Designing a minibinder against ribosomal protein S24e

A phenylalanine on a loop stands out among the leucines, tyrosines and charged side chains of this binding site. It belongs to the target, 30S ribosomal protein S24e from a Candidatus Woesearchaeota archaeon.

Target sequence: MQLNVTSKKEEPLLSRTMVKATLDFEKATPSYNEVTSLLATQLKTDEKLIAIRHVYNSFGARKADVTAYIYNDEAKKQLIEPNLKEKKDKKAKAAKKE

Starting binder, 79 residues: DGEEARILERTFLKLARKLSRAFRRYEKEVADIIRNAGGMSEAVERRVHSVWQAFEAEVMMLIAEAERNYEAELAAANQ

Folding the sequences together gives this model.
């Protein structure tokens, strides 16, 4: 599984950076947690500061387009991102446990 | 300076509220698309992606507007 950052754009008023990336995968579509871990490692930042906003899958191509925000601090993230990434991941995990 | 920080904080809060409102509209539209279709499919994913692209454009416009307003307020405060 390979993540390629294609652009970065700083958004200073929001204390964050918009990151666009492409993701090549060999198995099933990766979870938001997997993408978050890859971004954190590659960008050398804490997973808590990352919000995955959108993942668009190209059916049959095993490629996805990722848009994420990297915040400078968690307080700013909480004001803008009301745990939407976390809610999505928890829903998926809860469904699996059923 | 203190006034600069106040202007920045007010600008951030106004922008954050606008972004939150726009995001709720986006979430509702996506949820409606998936519900009306009865689940996810390639066609639904393309439609959701189109809604995302429109939302992303709106976010970029809101940020640009806020940046212009911040610069204008800062310039006025420095007179």
């Amino acid at each position: 599984m390979q993540l390629n950052v294609t652009s970065k754009k700083e958004e200073p008023l929001l204390s964050r950076t918009m990151v666009k990336a492409t993701l090549d995968f060999e198995k099933a579509t990766p979870s938001y947690n997997e993408v978050t871990s890859l971004l954190a490692t590659q960008l050398k930042t804490d997973e808590k500061l990352i919000a995955i906003r959108h993942v668009y899958n190209s059916f049959g191509a095993r490629k996805a387009d990722v848009t994420a925000y990297i915040y400078n601090d968690e307080a700013k993230k909480q004001l803008i991102e009301p745990n939407l990434k976390e809610k999505k991941d928890k829903k998926a995990k809860a469904a699996k446990k059923e | 300076d203190g006034e600069e920080a106040r202007i920045l904080e007010r600008t951030f809060l106004k922008l954050a509220r606008k972004l939150s409102r726009a995001f709720r509209r986006y979430e509702k539209e996506v949820a409606d698309i998936i519900r009306n279709a009865g689940g996810m499919s390639e066609a639904v994913e393309r439609r959701v992606h189109s809604v995302w692209q429109a939302f992303e454009a709106e976010v970029m416009m809101l940020i640009a507007e806020a940046e212009r307003n911040y610069e204008a307020e800062l310039a006025a405060a420095n007179q």

The binder faces the target with two helices. Each candidate is made from the current lead, the best design so far, and ranked against it. All structures and outcomes here are computed predictions, untested by experiment.

1. Is the W52D, F55Q candidate a weaker or stronger partner for the target? Prediction: Weaker, it appears. On the binder's second helix, W52 lies against target R53, H54 and T67. Aspartate keeps H54 and hydrogen-bonds to target Y56 but gives up the other two, while Q55 loses a glancing contact with target R53. Losing the broad indole ring may be the cost, though neither substitution is tested alone.

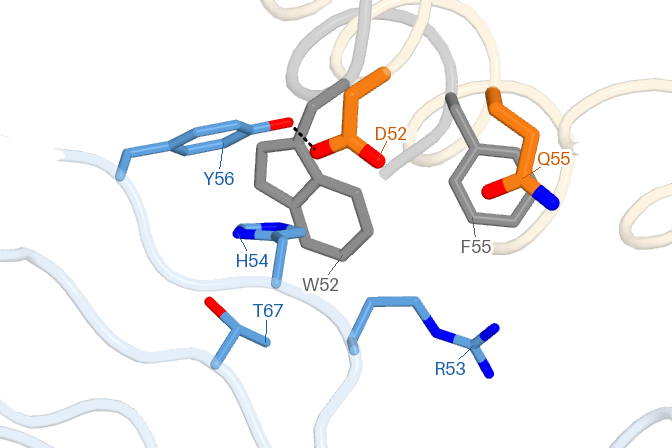
W52D and F55Q near target R53, H54, Y56 and T67, with old side chains gray, new ones orange and target residues blue. Dashes in these pictures mark polar contacts in a single prediction; a bond that most other predictions lack is treated as absent in the text.

2. Do H49V and W52L together improve binding to the target? Prediction: No, they make it far worse. In the current lead, binder H49 rests on target Y56, one helical turn from the binder's tryptophan. With both rings replaced by branched aliphatic groups, the binder cannot be placed reliably. These target strands may prefer flat side chains capable of hydrogen bonding.

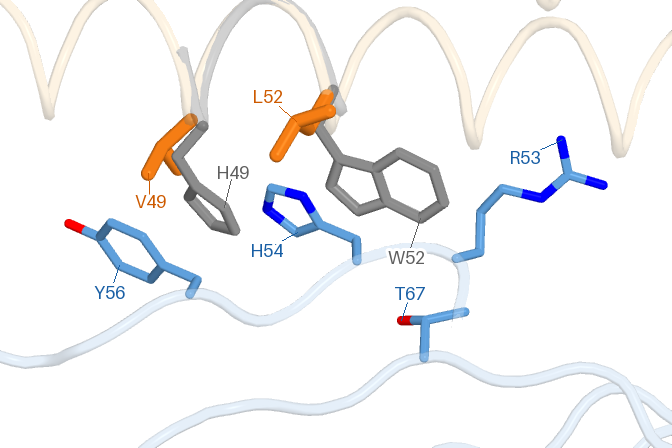
H49V and W52L, laid onto the earlier design's pose, with target R53, H54, Y56 and T67.

3. Is binding to the target enhanced by E45M? Prediction: No, greatly diminished. Binder E45, on the second helix, touches target Y56 and F59 and hydrogen-bonds to the backbone of target N57. Methionine gives up the carboxylate, which may matter in this particular design, but there is no dependable model of the complex to confirm it.

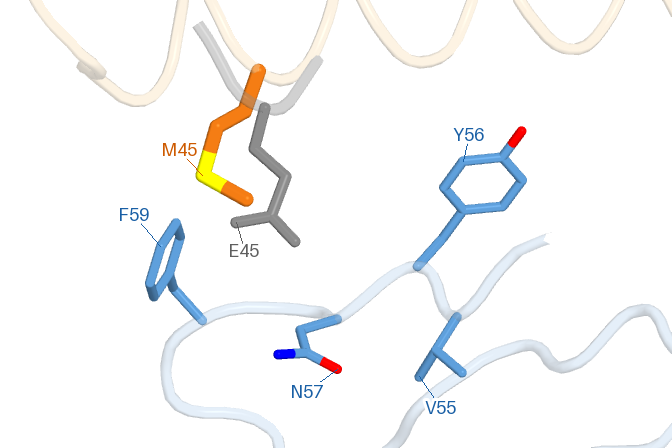
E45M beside target V55, Y56, N57 and F59.

4. Do H49V and E56Q make a weaker or stronger partner? Prediction: Much weaker, it appears. The pair removes the ring that meets target Y56 and the charge that forms a salt bridge with target K20, and the binder's placement becomes uncertain. Either loss could be responsible, although H49V is shared with candidate 2.

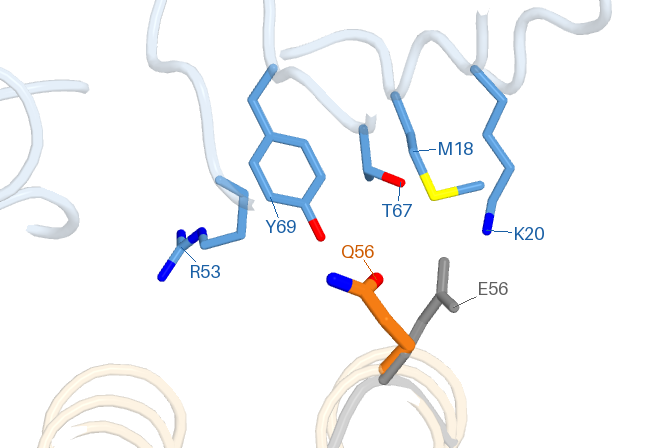
E56Q, laid onto the earlier design's pose, with target M18, K20, R53, T67 and Y69.

5. Does combining E27D with F55E improve binding? Prediction: Yes. Binder E27 only grazes target L84, and binder F55 only grazes target R53. Their replacements, one on each helix, both form salt bridges with that arginine, and E55 also hydrogen-bonds to target H54. Binder A16, S20 and F23 gain contact with target I80, while binder W52 leaves target R53 and T67. Flanking a positive charge with two acids plausibly explains the gain, and both substitutions are carried forward.

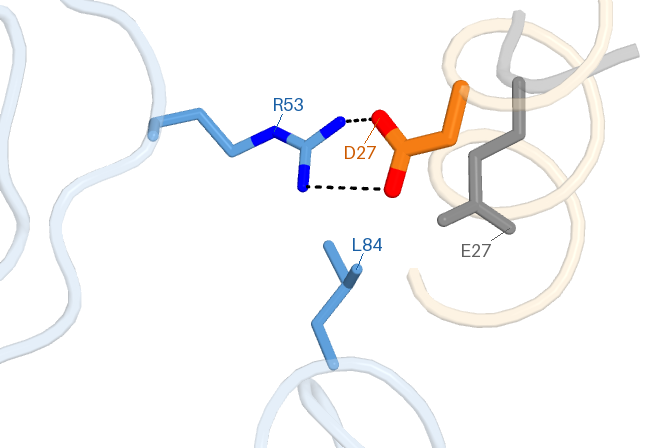
E27D with target R53 and L84.

6. Is binding enhanced in the F12W, F23V candidate? Prediction: No, diminished. Both positions lie on the binder's first helix. Tryptophan at 12 meets the same target residues as phenylalanine: L14, K76 and L79. Valine at 23 keeps target R53 but trades I80 and E81 for P82. Extra bulk at one position or reduced reach at the other could account for the decline.

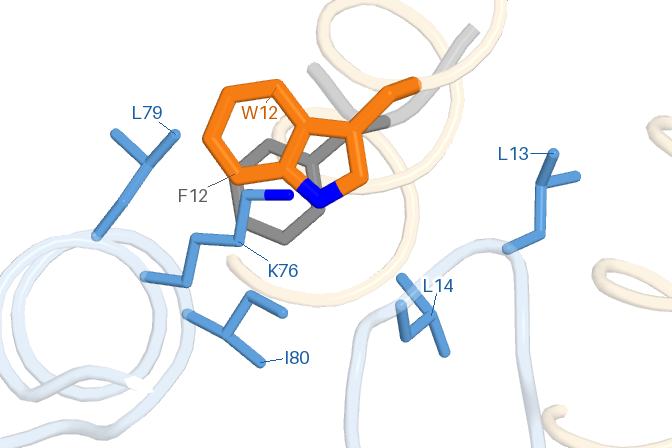
F12W among target L13, L14, K76, L79 and I80.

7. Is the L19V, E45M candidate a weaker or stronger partner? Prediction: Stronger, it appears. On the first helix, the smaller V19 keeps target L14 and releases I80. Binder M45 lies against target Y56 and F59, replacing glutamate's hydrogen bond to the F59 backbone. Binder S20 gains a hydrogen bond to the backbone of target I80, and binder F23 reaches target Y69 and bonds to R53 through its own backbone. Methionine suits aromatic neighbours, yet it fares badly in candidate 3, so its effect seems to depend on the surrounding sequence. Both substitutions join the current lead.

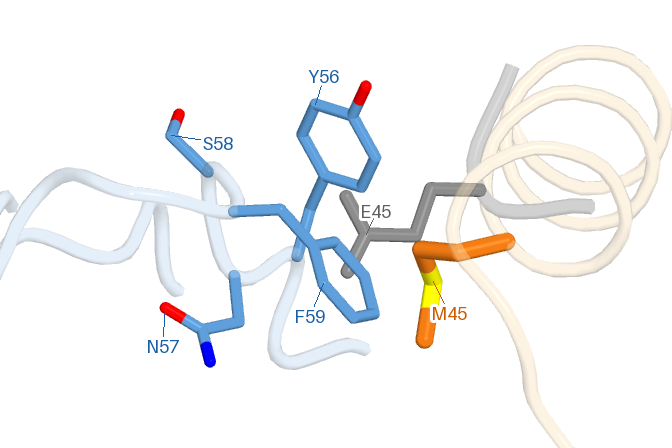
E45M with target Y56, N57, S58 and F59.

8. Does G2E improve binding to the target? Prediction: No, it's roughly neutral. Position 2 sits at the start of the binder's first helix, where neither glycine nor glutamate makes lasting contact with the target. The current lead keeps its glycine.

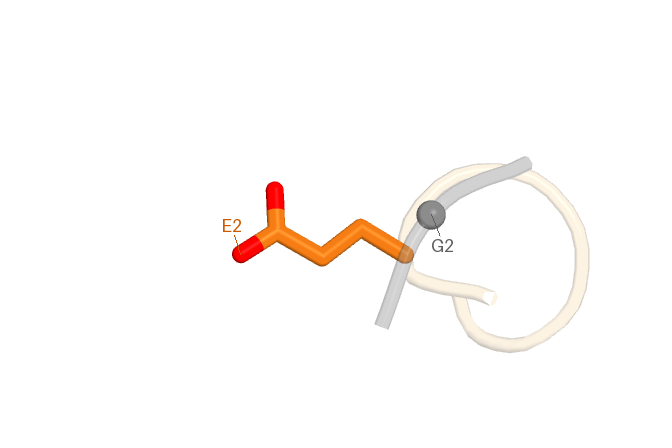
G2E, with no target residue near enough to draw.

9. Is binding enhanced by F12W together with D27E? Prediction: No, sharply diminished. Binder F12 nestles among target L14, K76, L79 and I80. Tryptophan loses L14 and I80, instead touching target L13 and hydrogen-bonding to its backbone. Binder E27 retains the salt bridge with target R53 and adds contact with P82. Since F12W also appears in candidate 6, a poorly fitting larger ring is a reasonable suspect, but the longer acid may contribute.

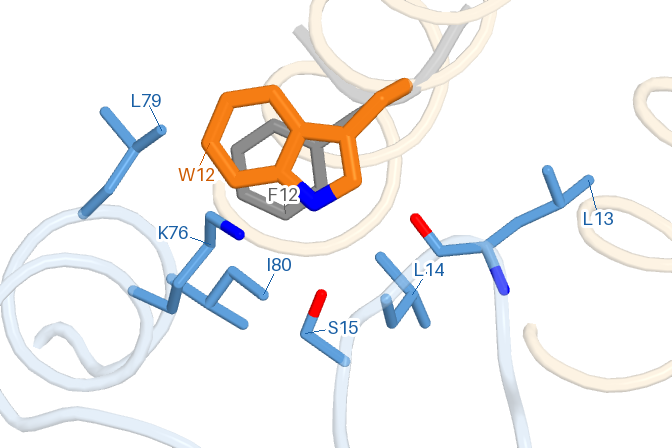
F12W beside target L13, L14, S15, K76, L79 and I80.

10. Does D1S make the binder a weaker or stronger partner? Prediction: Stronger, it appears. Neither aspartate nor serine at the binder's amino terminus engages the target consistently, so the contacts do not explain the gain. D1S is carried forward.

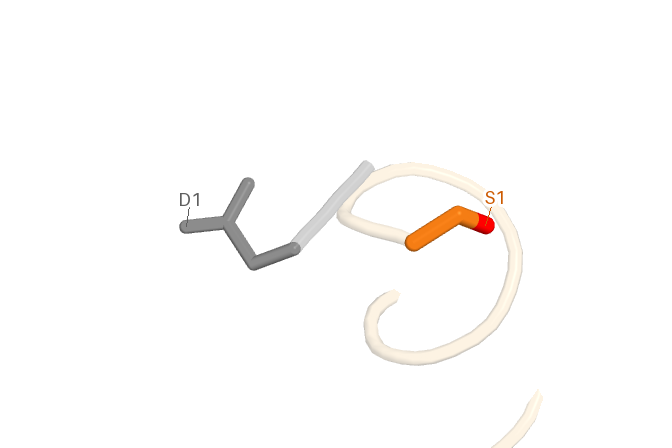
D1S, with no target residue close enough to show.

11. Does F23L improve binding? Prediction: No, it makes little difference. Binder F23 spreads across target R53, Y69, I80, E81 and P82. Leucine keeps only R53 and P82, and the backbone hydrogen bond to R53 disappears. The ring's additional contacts seem to be worth less than they look. The current lead retains F23.

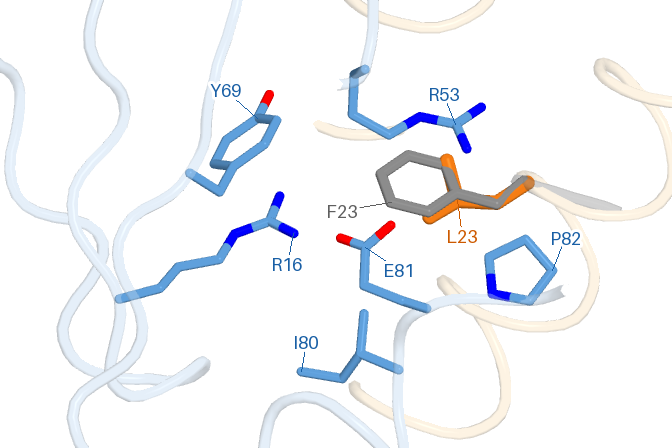
F23L among target R16, R53, Y69, I80, E81 and P82.

12. Is binding to the target enhanced by D27F? Prediction: No, greatly diminished. The salt bridge from binder D27 to target R53 is lost, and phenylalanine finds no stable partner. The binder shifts, and its F23 loses target Y69, I80 and E81. This single substitution suggests that the aspartate helps hold the first helix in position on the target.

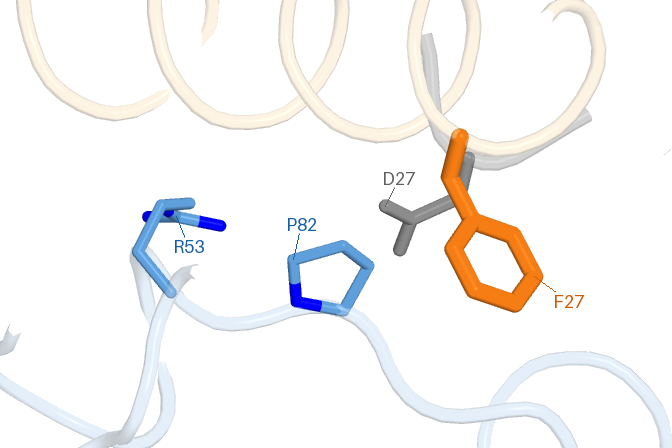
D27F with target R53 and P82.

13. Is the F23Y, H49Q candidate a weaker or stronger partner? Prediction: Apparently neither. Binder Y23 keeps target R53, I80 and P82 and hydrogen-bonds to R16, but loses Y69, E81 and the backbone bond to R53. Binder Q49 stays against target Y56 and adds a hydrogen bond to it, while binder E56 loses one to target T67. Gains and losses may cancel, and neither substitution is kept.

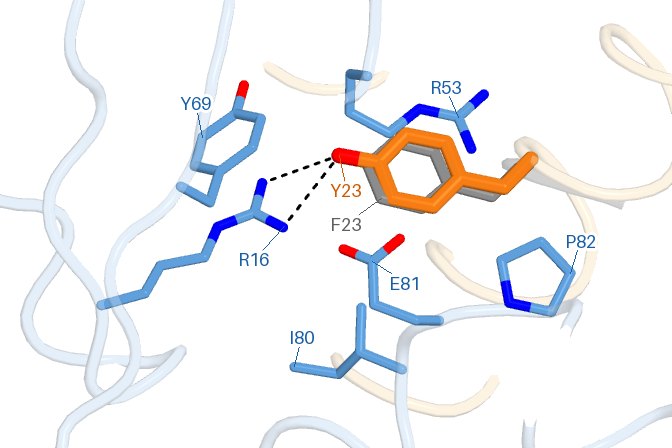
F23Y near target R16, R53, Y69, I80, E81 and P82.

14. Do K14R and W52Y improve binding? Prediction: No, they're roughly neutral. Position 14, on the first helix, stays clear of the target with either side chain. Binder W52 now covers target H54, V55 and Y56, whereas tyrosine covers R53 and H54. Binder M45 slips off target Y56, and hydrogen bonds to target H54 and T67 are lost. Another aromatic ring seems adequate at 52 despite this, and the current lead is unchanged.

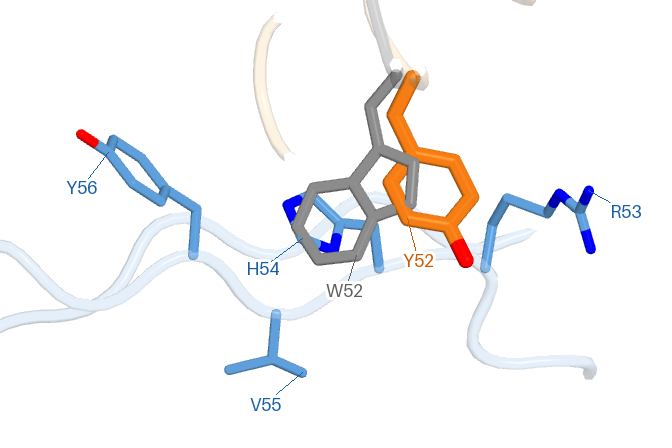
W52Y beside target R53, H54, V55 and Y56.

15. Is binding enhanced in the M45H, Y70V candidate? Prediction: No, essentially unaltered. Binder H45 preserves methionine's contacts with target Y56 and F59, and also touches N57 and hydrogen-bonds to its backbone. Farther along the second helix, V70 meets target L13 as tyrosine does. Retaining the same partners probably explains the tie, and neither substitution is adopted.

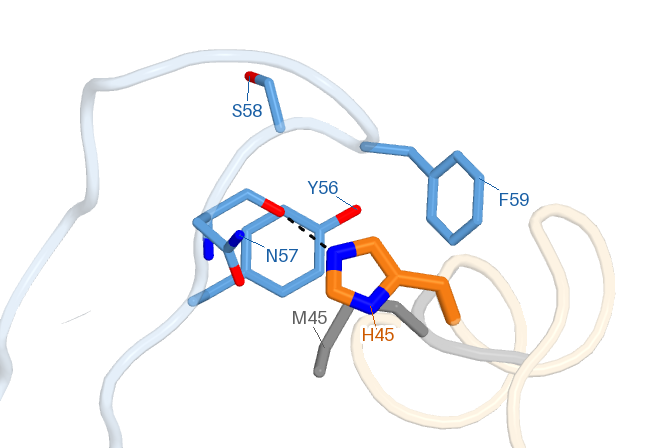
M45H with target Y56, N57, S58 and F59.

16. Is the R24I candidate a weaker or stronger partner? Prediction: Neither, it seems. On the first helix, arginine and isoleucine both lean against target P82. A proline ring offers mainly nonpolar surface, so the positive charge is probably dispensable. R24 stays.

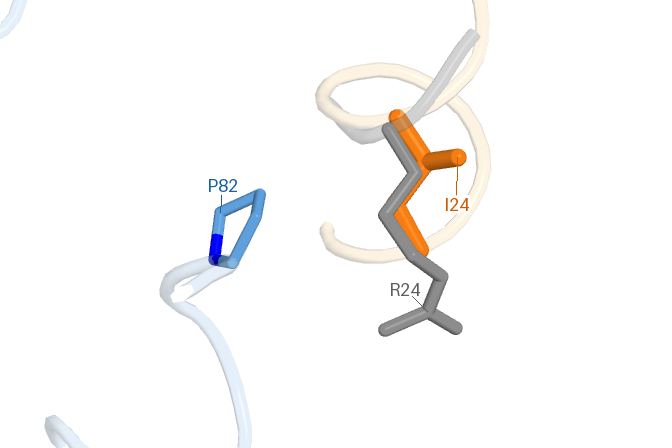
R24I next to target P82.

17. Does pairing S41F with E55Q improve binding? Prediction: No, it makes binding worse. In a binder loop, S41 just brushes target F59, and phenylalanine makes fuller contact. Binder Q55 hydrogen-bonds to target R53 and H54 but cannot maintain glutamate's salt bridge with R53. The missing charge is a likely cause, though a bulky ring in the loop may also carry a cost.

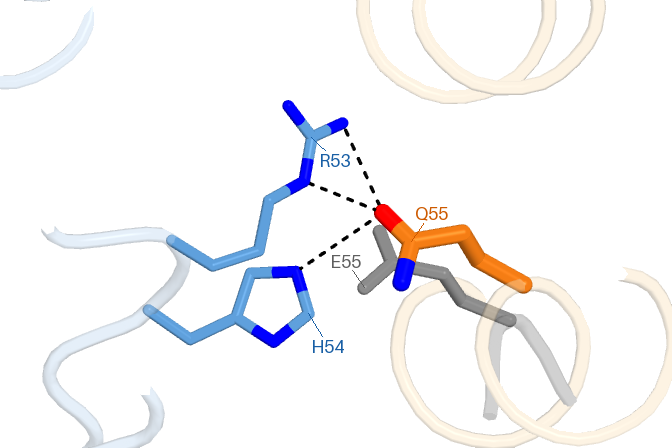
E55Q with target R53 and H54.

The best design overall is candidate 10, which carries D1S, L19V, E27D, E45M and F55E. It ranks far above the start in predicted binding, and its interface is modelled with confidence.

Final sequence: SGEEARILERTFLKLARKVSRAFRRYDKEVADIIRNAGGMSEAVMRRVHSVWQAEEAEVMMLIAEAERNYEAELAAANQ

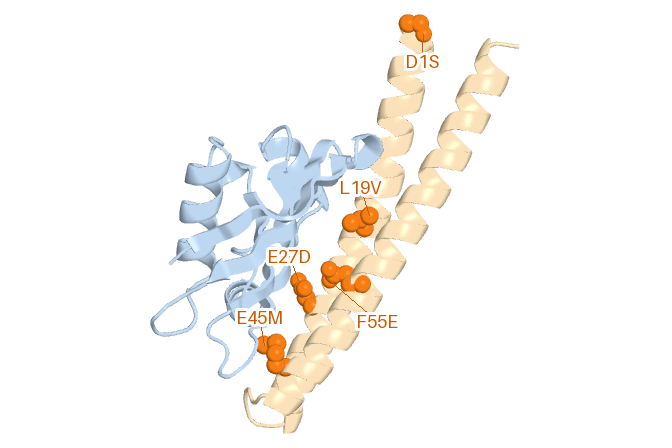
The whole final complex, with the target pale blue, the binder pale orange and side chains that differ from the start as orange spheres.

What does this target want from a binder? The predictions favor acids around target R53: aspartate at binder position 27, which has the most direct support, and glutamate at 55. Binder E56 supplies another salt bridge, to target K20.

Along the target's strands, they favor an aromatic ring at binder position 52 and histidine or glutamine at 49. Binder position 45, beside target Y56 and F59, accepts methionine or histidine in the later designs, although methionine alone does badly in the starting one. On the helical part of the site, the models place binder F12 among target L14, L79 and I80, with binder V19 also on L14. Binder position 23 accommodates phenylalanine, leucine or tyrosine against target R53 and P82.

The predictions argue most clearly against replacing binder D27 with a hydrophobic ring. Tryptophan at binder position 12, valine at 23 or 49, aspartate or leucine at 52, and glutamine at 55 or 56 also look best avoided, with the caution that each is seen only alongside another substitution.